# Reshaping a minibinder against a FeoA family protein

We start with an 87-residue minibinder that lays its first helix and first strand against a helix and loop of our target, a FeoA family protein from Mycobacteriales. Every structure and effect we discuss is computed by prediction, not measured.

Target: FWGLRGGTAIITEVAARYGLTSTTPPARQLWACGDGDTGTVARISDADPEMLRYFTDVGINLDSRLRVLTRREFAGMISVAIDSGEGAETTVDLGSPAARAIWVVA

Starting binder: SEKELKELIKVLDEFFKMIKEKFIKRGIELDFYGDGAGFDLFIKNDLSENDVKEIKDFVNANKKYLKLVPLEAEIRGYPHMFRIELN

Here is the predicted structure of the unmutated complex.
Amino acid sequence: FWGLRGGTAIITEVAARYGLTSTTPPARQLWACGDGDTGTVARISDADPEMLRYFTDVGINLDSRLRVLTRREFAGMISVAIDSGEGAETTVDLGSPAARAIWVVA
Amino acid sequence: SEKELKELIKVLDEFFKMIKEKFIKRGIELDFYGDGAGFDLFIKNDLSENDVKEIKDFVNANKKYLKLVPLEAEIRGYPHMFRIELN
């Protein structure tokens, strides 16, 4: 369960005045996901080119399916399983900066 | 603070008014998604350079409250995408 209650309410209330309704399931930063959550990568921040290269190297791209294995908040780490198709699955540990750079939809 | 909240609401109101008046009314199709950190616009049509600039200029003029998040996104059917977060 995630989100800043006040920010979401303000944004959606104002947008609704102009006919905009959020109909897509919430995209969340991967860092905001909990153990067992699954999601499809919908967005990756491109602010850090070296981080983007790392994501590609480990198999995290747009449309990748991820499953959160363990989030260790005290250590700033999250472990995810990456579904590479055909039953193949790889595991990667990400620091919180990397996990904040990835948005997923359920 | 209450003053900052009122200012933020005004900035958001002006932004979405611009989106409605200058994009939606021209027939630009888009999807909107809001979350606790900000919102996304997924644009289904090609935008002119001036259209892209208008969105970027608005966010840049309101840096106290808004920031444009750099993106690499390859989603079919969405030639333009903007992520705008609250500061």

The binder's Leu12, Phe16 and Phe32 cover a hydrophobic patch formed by target Ile11, Val14, Ala15, Tyr18 and Leu20. At its rim, binder Asp13 makes a salt bridge with target Arg17 and a hydrogen bond to target Tyr18. Each mutant is built from the best binder so far, the incumbent.

## 1. Leu71 to Gln

We begin with Leu71 to Gln; relative to the incumbent, predicted binding is about unchanged. On the fourth strand, leucine has no steady partner, and glutamine only grazes target Arg43. We keep the starting design.

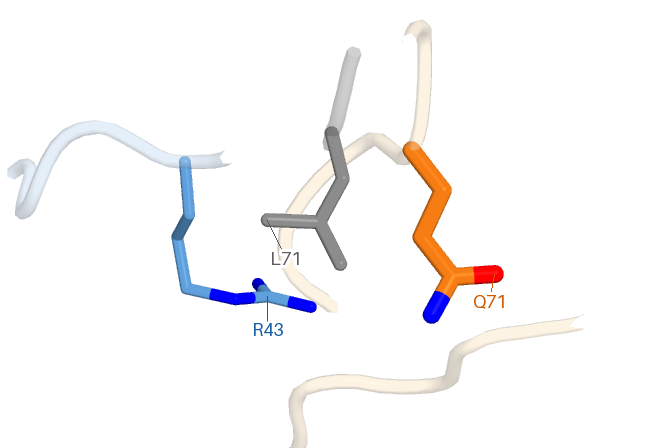
Leu71 to Gln near target Arg43, with the old side chain gray, the new one orange and the target blue. These views use one predicted model apiece and draw its polar contacts as dashes; the description keeps to bonds found in a majority of the models.

## 2. Ile9 to Thr

With Ile9 to Thr applied, binding is expected to hold. Either side chain on the first helix merely brushes target Ile10, Val14 and Arg17, so little seems at stake. Isoleucine stays.

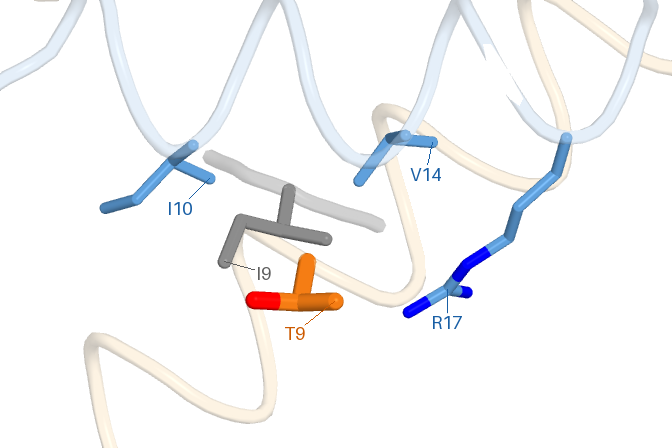
Ile9 to Thr beside target Ile10, Val14 and Arg17.

## 3. Asp13 to Glu, Lys20 to Arg

We change Asp13 to Glu and Lys20 to Arg. The predicted outcome is no real change. The longer acid keeps the salt bridge to target Arg17, though not the hydrogen bond to target Tyr18, and arginine rests on that ring as lysine does. Neither is adopted.

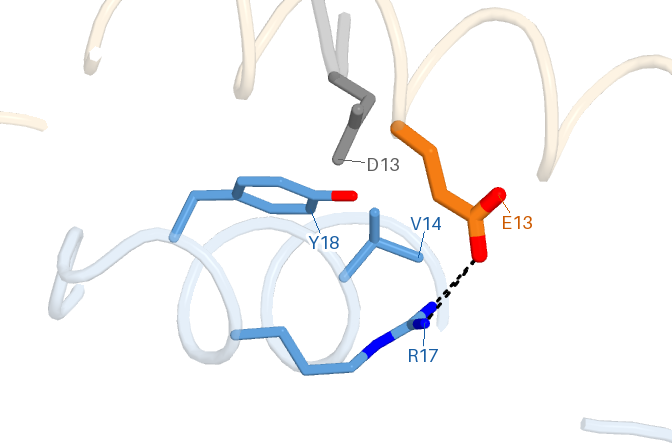
Asp13 to Glu with target Val14, Arg17 and Tyr18.

## 4. Glu74 to Arg, Arg83 to Lys

With Glu74 to Arg and Arg83 to Lys in place, the mutant is predicted to roughly match the incumbent. Loop position 74 gains a backbone hydrogen bond with target Arg43, while position 83, on the fifth strand, loses a glancing contact with target Trp103. We keep neither.

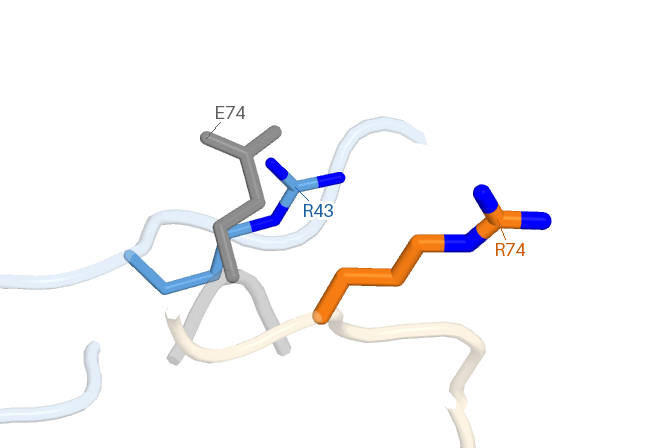
Glu74 to Arg beside target Arg43.

## 5. Leu12 to Met, Lys20 to Met, Phe32 to Glu

Take Leu12 to Met, Lys20 to Met and Phe32 to Glu; the modelled binder now binds less readily. It cannot be placed reliably on the target. Putting a charge where Phe32 covers target Ile11, Ala15 and Leu20 is a plausible cause, but the methionines may contribute. The incumbent stands.

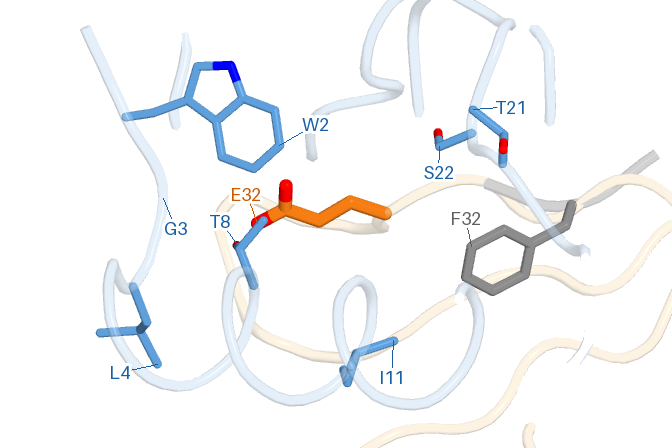
Phe32 to Glu, overlaid on the earlier pose near target Thr8, Ile11, Thr21 and Ser22.

## 6. Leu5 to Ala, Glu74 to Asp

For Leu5 to Ala with Glu74 to Asp, computed binding stays about level. Position 5, on the first helix, trades target Ile10 for Trp2, and the aspartate just reaches target Ala42. Neither goes forward.

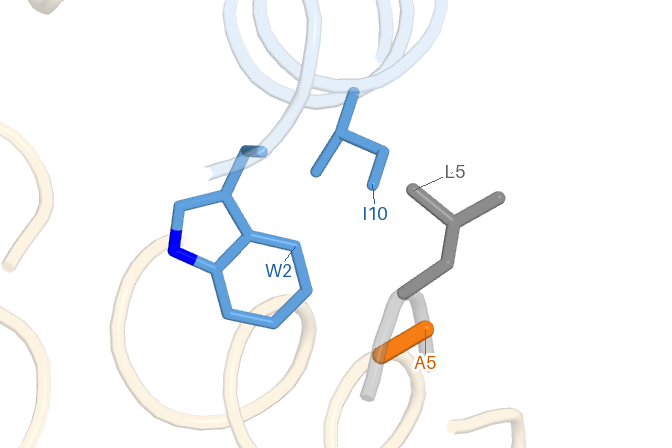
Leu5 to Ala with target Trp2 and Ile10.

## 7. Leu71 to Gln, Glu74 to Arg

With Leu71 to Gln and Glu74 to Arg applied, predicted binding is greatly enhanced. Neither old residue has a steady partner. Now Gln71 hydrogen-bonds with target Arg43 and Asp46, while Arg74 pairs backbones with target Ala42, lies against target Leu62 and forms a salt bridge with target Asp63.

Remember that Gln71 alone changes little, as does Arg74 alongside Lys83. They may cooperate to fasten this segment to the target's strand, or Lys83 may mask a benefit of Arg74. This mutant becomes the incumbent.

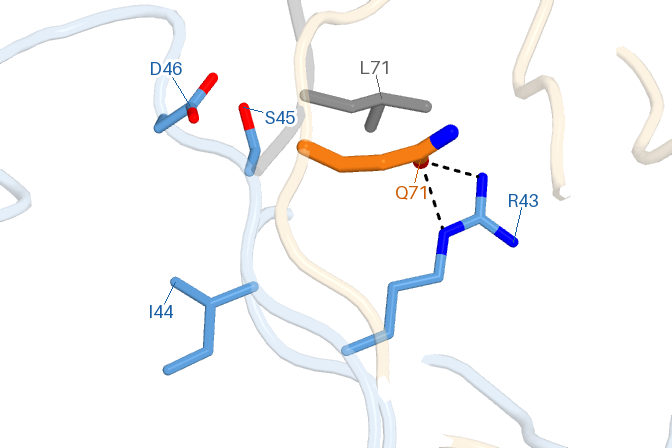
Leu71 to Gln along target Arg43 through Asp46.

## 8. Lys17 to Asp, Gly36 to Ala, Phe42 to Tyr

We change Lys17 to Asp, Gly36 to Ala and Phe42 to Tyr. The predicted outcome is a decline. All retain their target partners: Tyr18 for helix position 17, Thr8 for loop position 36, and Pro25 and Pro26 for strand position 42. Packing slips elsewhere, including binder Ile24 against target Leu20. We discard the set.

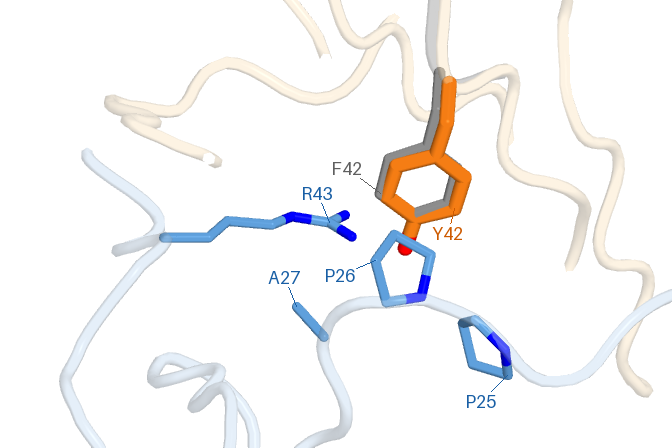
Phe42 to Tyr near target Pro25, Pro26, Ala27 and Arg43.

## 9. Lys17 to Asp, Gly36 to Ala

With just Lys17 to Asp and Gly36 to Ala in place, the mutant is predicted to fall far below the incumbent. Local contacts survive and don't explain it, although binder Pro70 and Gln71 lose backbone hydrogen bonds with target Asp46. Comparison with the previous mutant suggests that Tyr42 softens the damage. We keep neither mutation.

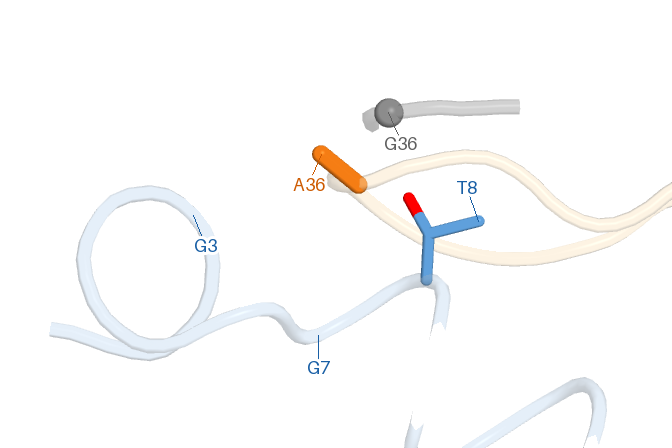
Gly36 to Ala near target Gly3, Gly7 and Thr8.

## 10. Leu8 to Gln, Tyr33 to Phe, Gln71 to Asn

Take Leu8 to Gln, Tyr33 to Phe and Gln71 to Asn; the modelled binder binds far less readily. Helix position 8 lets go of target Trp2, while Phe33 still meets target Pro25. Asn71 only skims target Arg43 and Asp46, perhaps too short for glutamine's hydrogen bonds, though we cannot apportion blame. The incumbent stays.

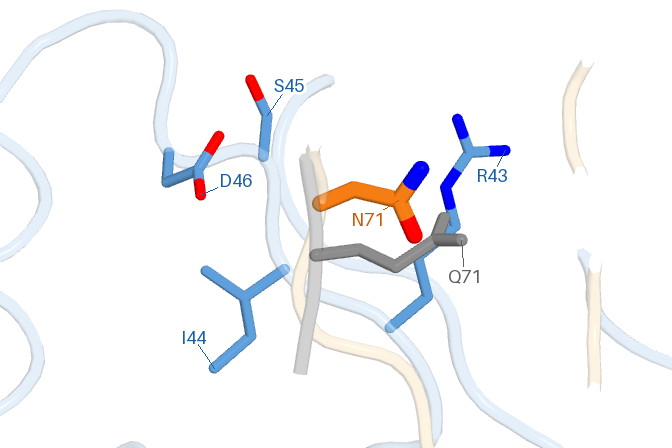
Gln71 to Asn along target Arg43 through Asp46.

## 11. Phe42 to Tyr, Glu72 to Asn, Ala73 to Phe

For Phe42 to Tyr, Glu72 to Asn and Ala73 to Phe, computed binding improves. Tyrosine's hydroxyl adds a hydrogen bond to target Arg43, and Phe73 offers that arginine a ring in place of a methyl group. Asn72 keeps the backbone pairing with target Ile44 and may ease repulsion near target Asp46. Any of these could help, and all enter the new incumbent.

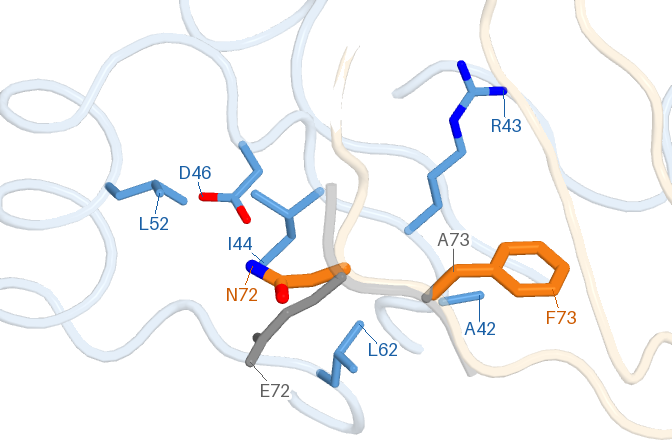
Glu72 to Asn and Ala73 to Phe among target Arg43, Ile44, Asp46 and Leu62.

## 12. Lys17 to Ile, Phe73 to Arg

With Lys17 to Ile and Phe73 to Arg applied, expected binding is sharply reduced. Ile17 still leans on target Tyr18. Arg73 adds contacts but brings positive charge beside target Arg43, which loses its salt bridge to binder Asp40. Repulsion is a reasonable, unproven explanation. We drop both.

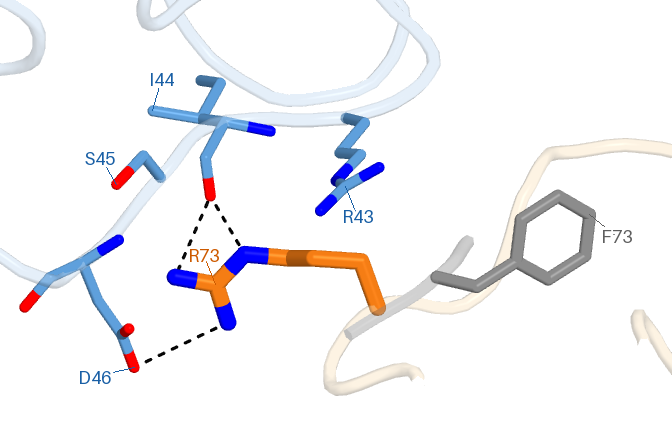
Phe73 to Arg beside target Arg43 through Asp46.

## 13. Arg83 to Glu

We change Arg83 to Glu. The predicted outcome is a steep decline. You might expect an acid to help, since binder Arg83 sits near target Arg43. Yet glutamate finds no steady partner, and the target arginine loses its polar bonds to binder Asp40 and Tyr42. Perhaps Arg83 helps position those residues. We retain it.

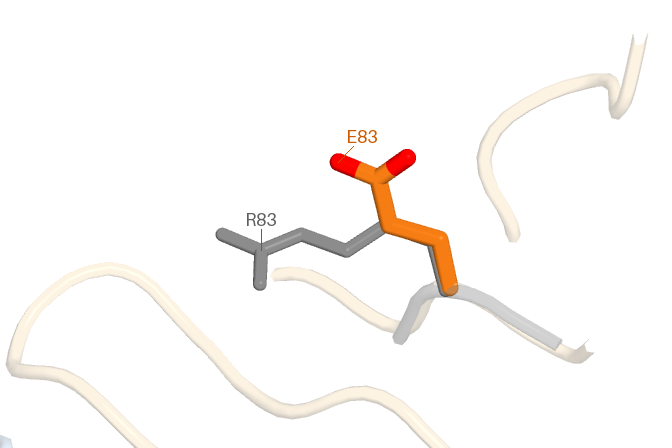
Arg83 to Glu, with no target residue close enough to draw.

## 14. Glu2 to Tyr, Lys20 to Arg

With Glu2 to Tyr and Lys20 to Arg in place, the mutant about equals the incumbent in predicted binding. Position 2 stays off the interface, and arginine again stands in for lysine against target Tyr18. Neither is kept.

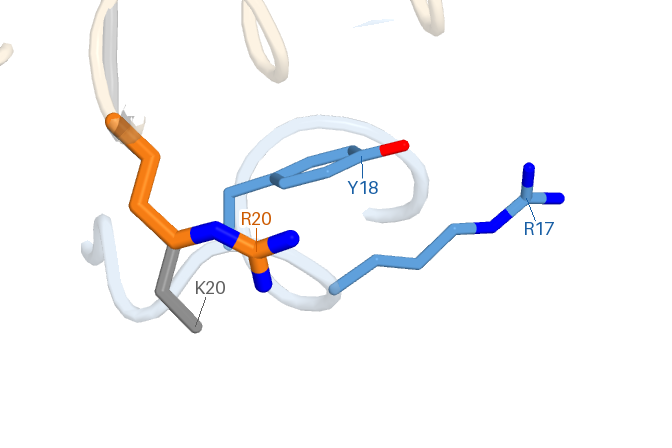
Lys20 to Arg near target Arg17 and Tyr18.

## 15. Asp13 to Ile, Pro70 to Arg

Take Asp13 to Ile and Pro70 to Arg; the modelled binder binds much less readily. No dependable arrangement emerges. Isoleucine cannot form the salt bridge to target Arg17, and losing proline may loosen the loop that pairs with target Asp46. Either could matter, and we reject both.

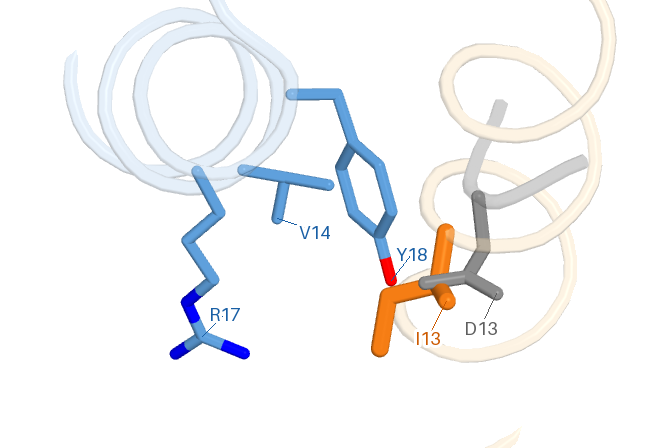
Asp13 to Ile with target Val14, Arg17 and Tyr18.

## 16. Asn72 to His

For Asn72 to His, predicted binding improves on the incumbent. Histidine preserves the backbone pairing with target Ile44 and the contact with target Leu62, adds a hydrogen bond to target Asp46, and reaches target Leu52. A polar ring seems to suit this partly acidic, partly greasy site. The credit belongs to one mutation, and we carry it forward.

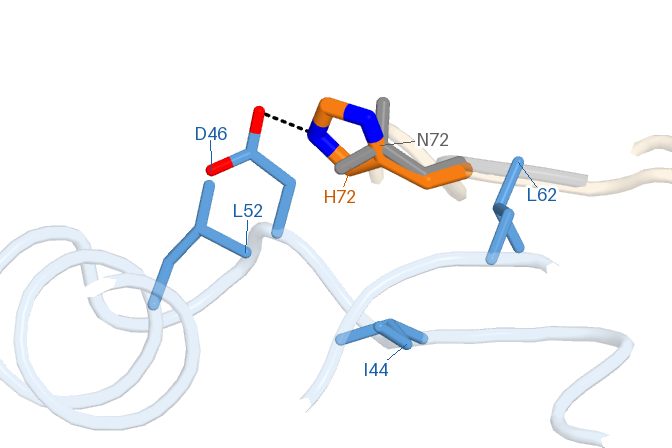
Asn72 to His among target Ile44, Asp46, Leu52 and Leu62.

## 17. Leu30 to Arg, Phe39 to Leu

With Leu30 to Arg and Phe39 to Leu applied, expected binding is greatly reduced. The binder's placement becomes uncertain. In the incumbent, these strand residues respectively graze target Leu20 and cover target Ile11, so added charge or lost bulk may disturb the hydrophobic patch or the fold. We keep neither.

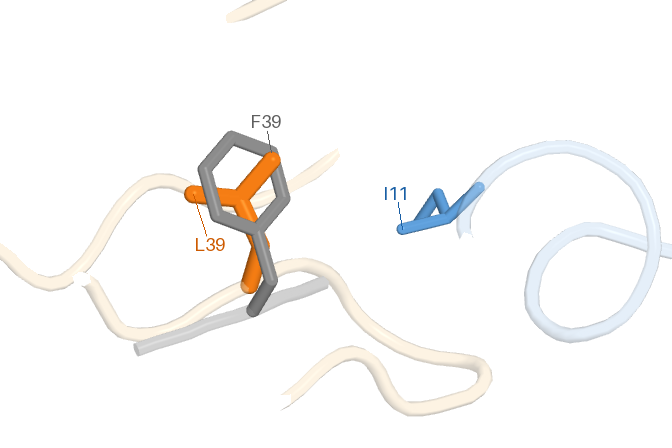
Phe39 to Leu, overlaid on the earlier pose beside target Ile11.

## 18. Asp13 to Ile, Phe16 to Tyr, Phe73 to Met

We change Asp13 to Ile, Phe16 to Tyr and Phe73 to Met. The predicted outcome is a large decline. Position 13 loses its polar bonds to target Arg17 and Tyr18. Tyr16 hydrogen-bonds to the backbone of target Ile11, but binder Leu12 lifts off that helix. Met73 still meets target Arg43. The causes remain entangled, and the incumbent stands.

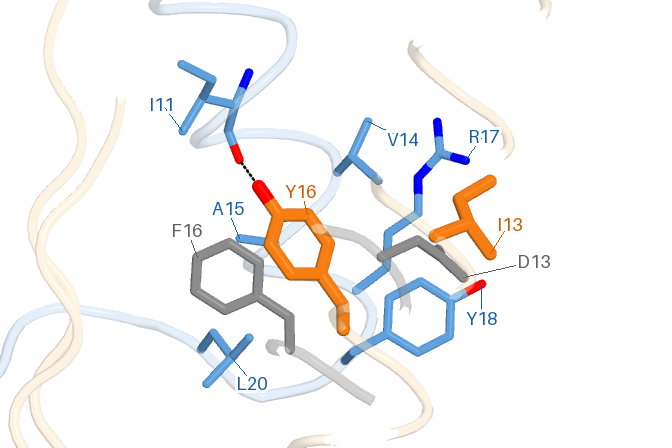
Phe16 to Tyr and Asp13 to Ile facing target Ile11, Val14, Arg17 and Tyr18.

## 19. Tyr78 to Glu, Arg83 to Asn

With Tyr78 to Glu and Arg83 to Asn in place, the mutant is predicted to trail the incumbent badly. Loop position 78 gives up its ring against target Pro26, and neither new residue holds a target contact. Replacing Arg83 may again contribute. We discard both.

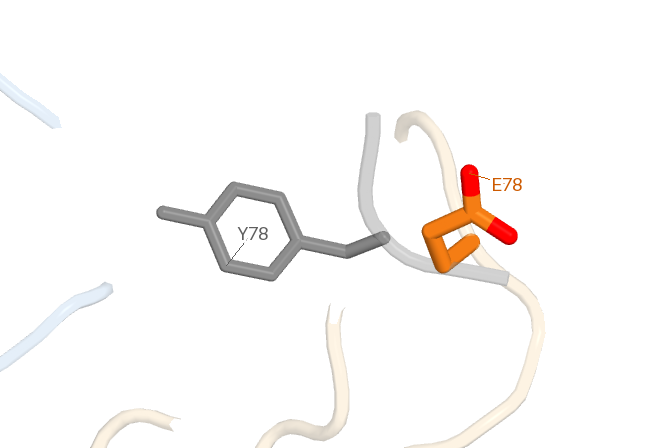
Tyr78 to Glu, with no target residue near enough to show.

## What this target wants

Our best design is mutant 16, predicted to bind far better than the start. It carries Tyr42, Gln71, His72, Phe73 and Arg74.

Final binder: SEKELKELIKVLDEFFKMIKEKFIKRGIELDFYGDGAGFDLYIKNDLSENDVKEIKDFVNANKKYLKLVPQHFRIRGYPHMFRIELN

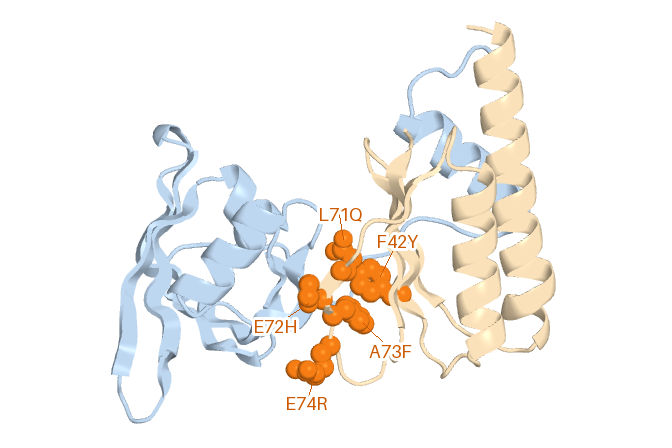
The final complex, with the target pale blue, the binder pale orange and side chains that differ from the start as orange spheres.

The predictions favor holding the target's helix and strand together. At the helix, they favor hydrophobic binder residues, Leu12, Phe16, Phe32 and Phe39, with an acid at position 13 facing target Arg17.

Along the strand, they favor backbone pairing supported by a long amide at binder position 71, histidine at 72 and an arginine at 74 that reaches target Asp63. Target Arg43 sits well among the binder's acidic Asp40 and aromatic Tyr42 and Phe73.

They argue against reversing the charge of binder Arg83, unhelpful though that charge looks. More tentatively, because these mutations come in groups, they advise against charging the hydrophobic patch, losing the acid at 13, shortening Gln71, putting positive charge at 73, or combining Asp17 with Ala36.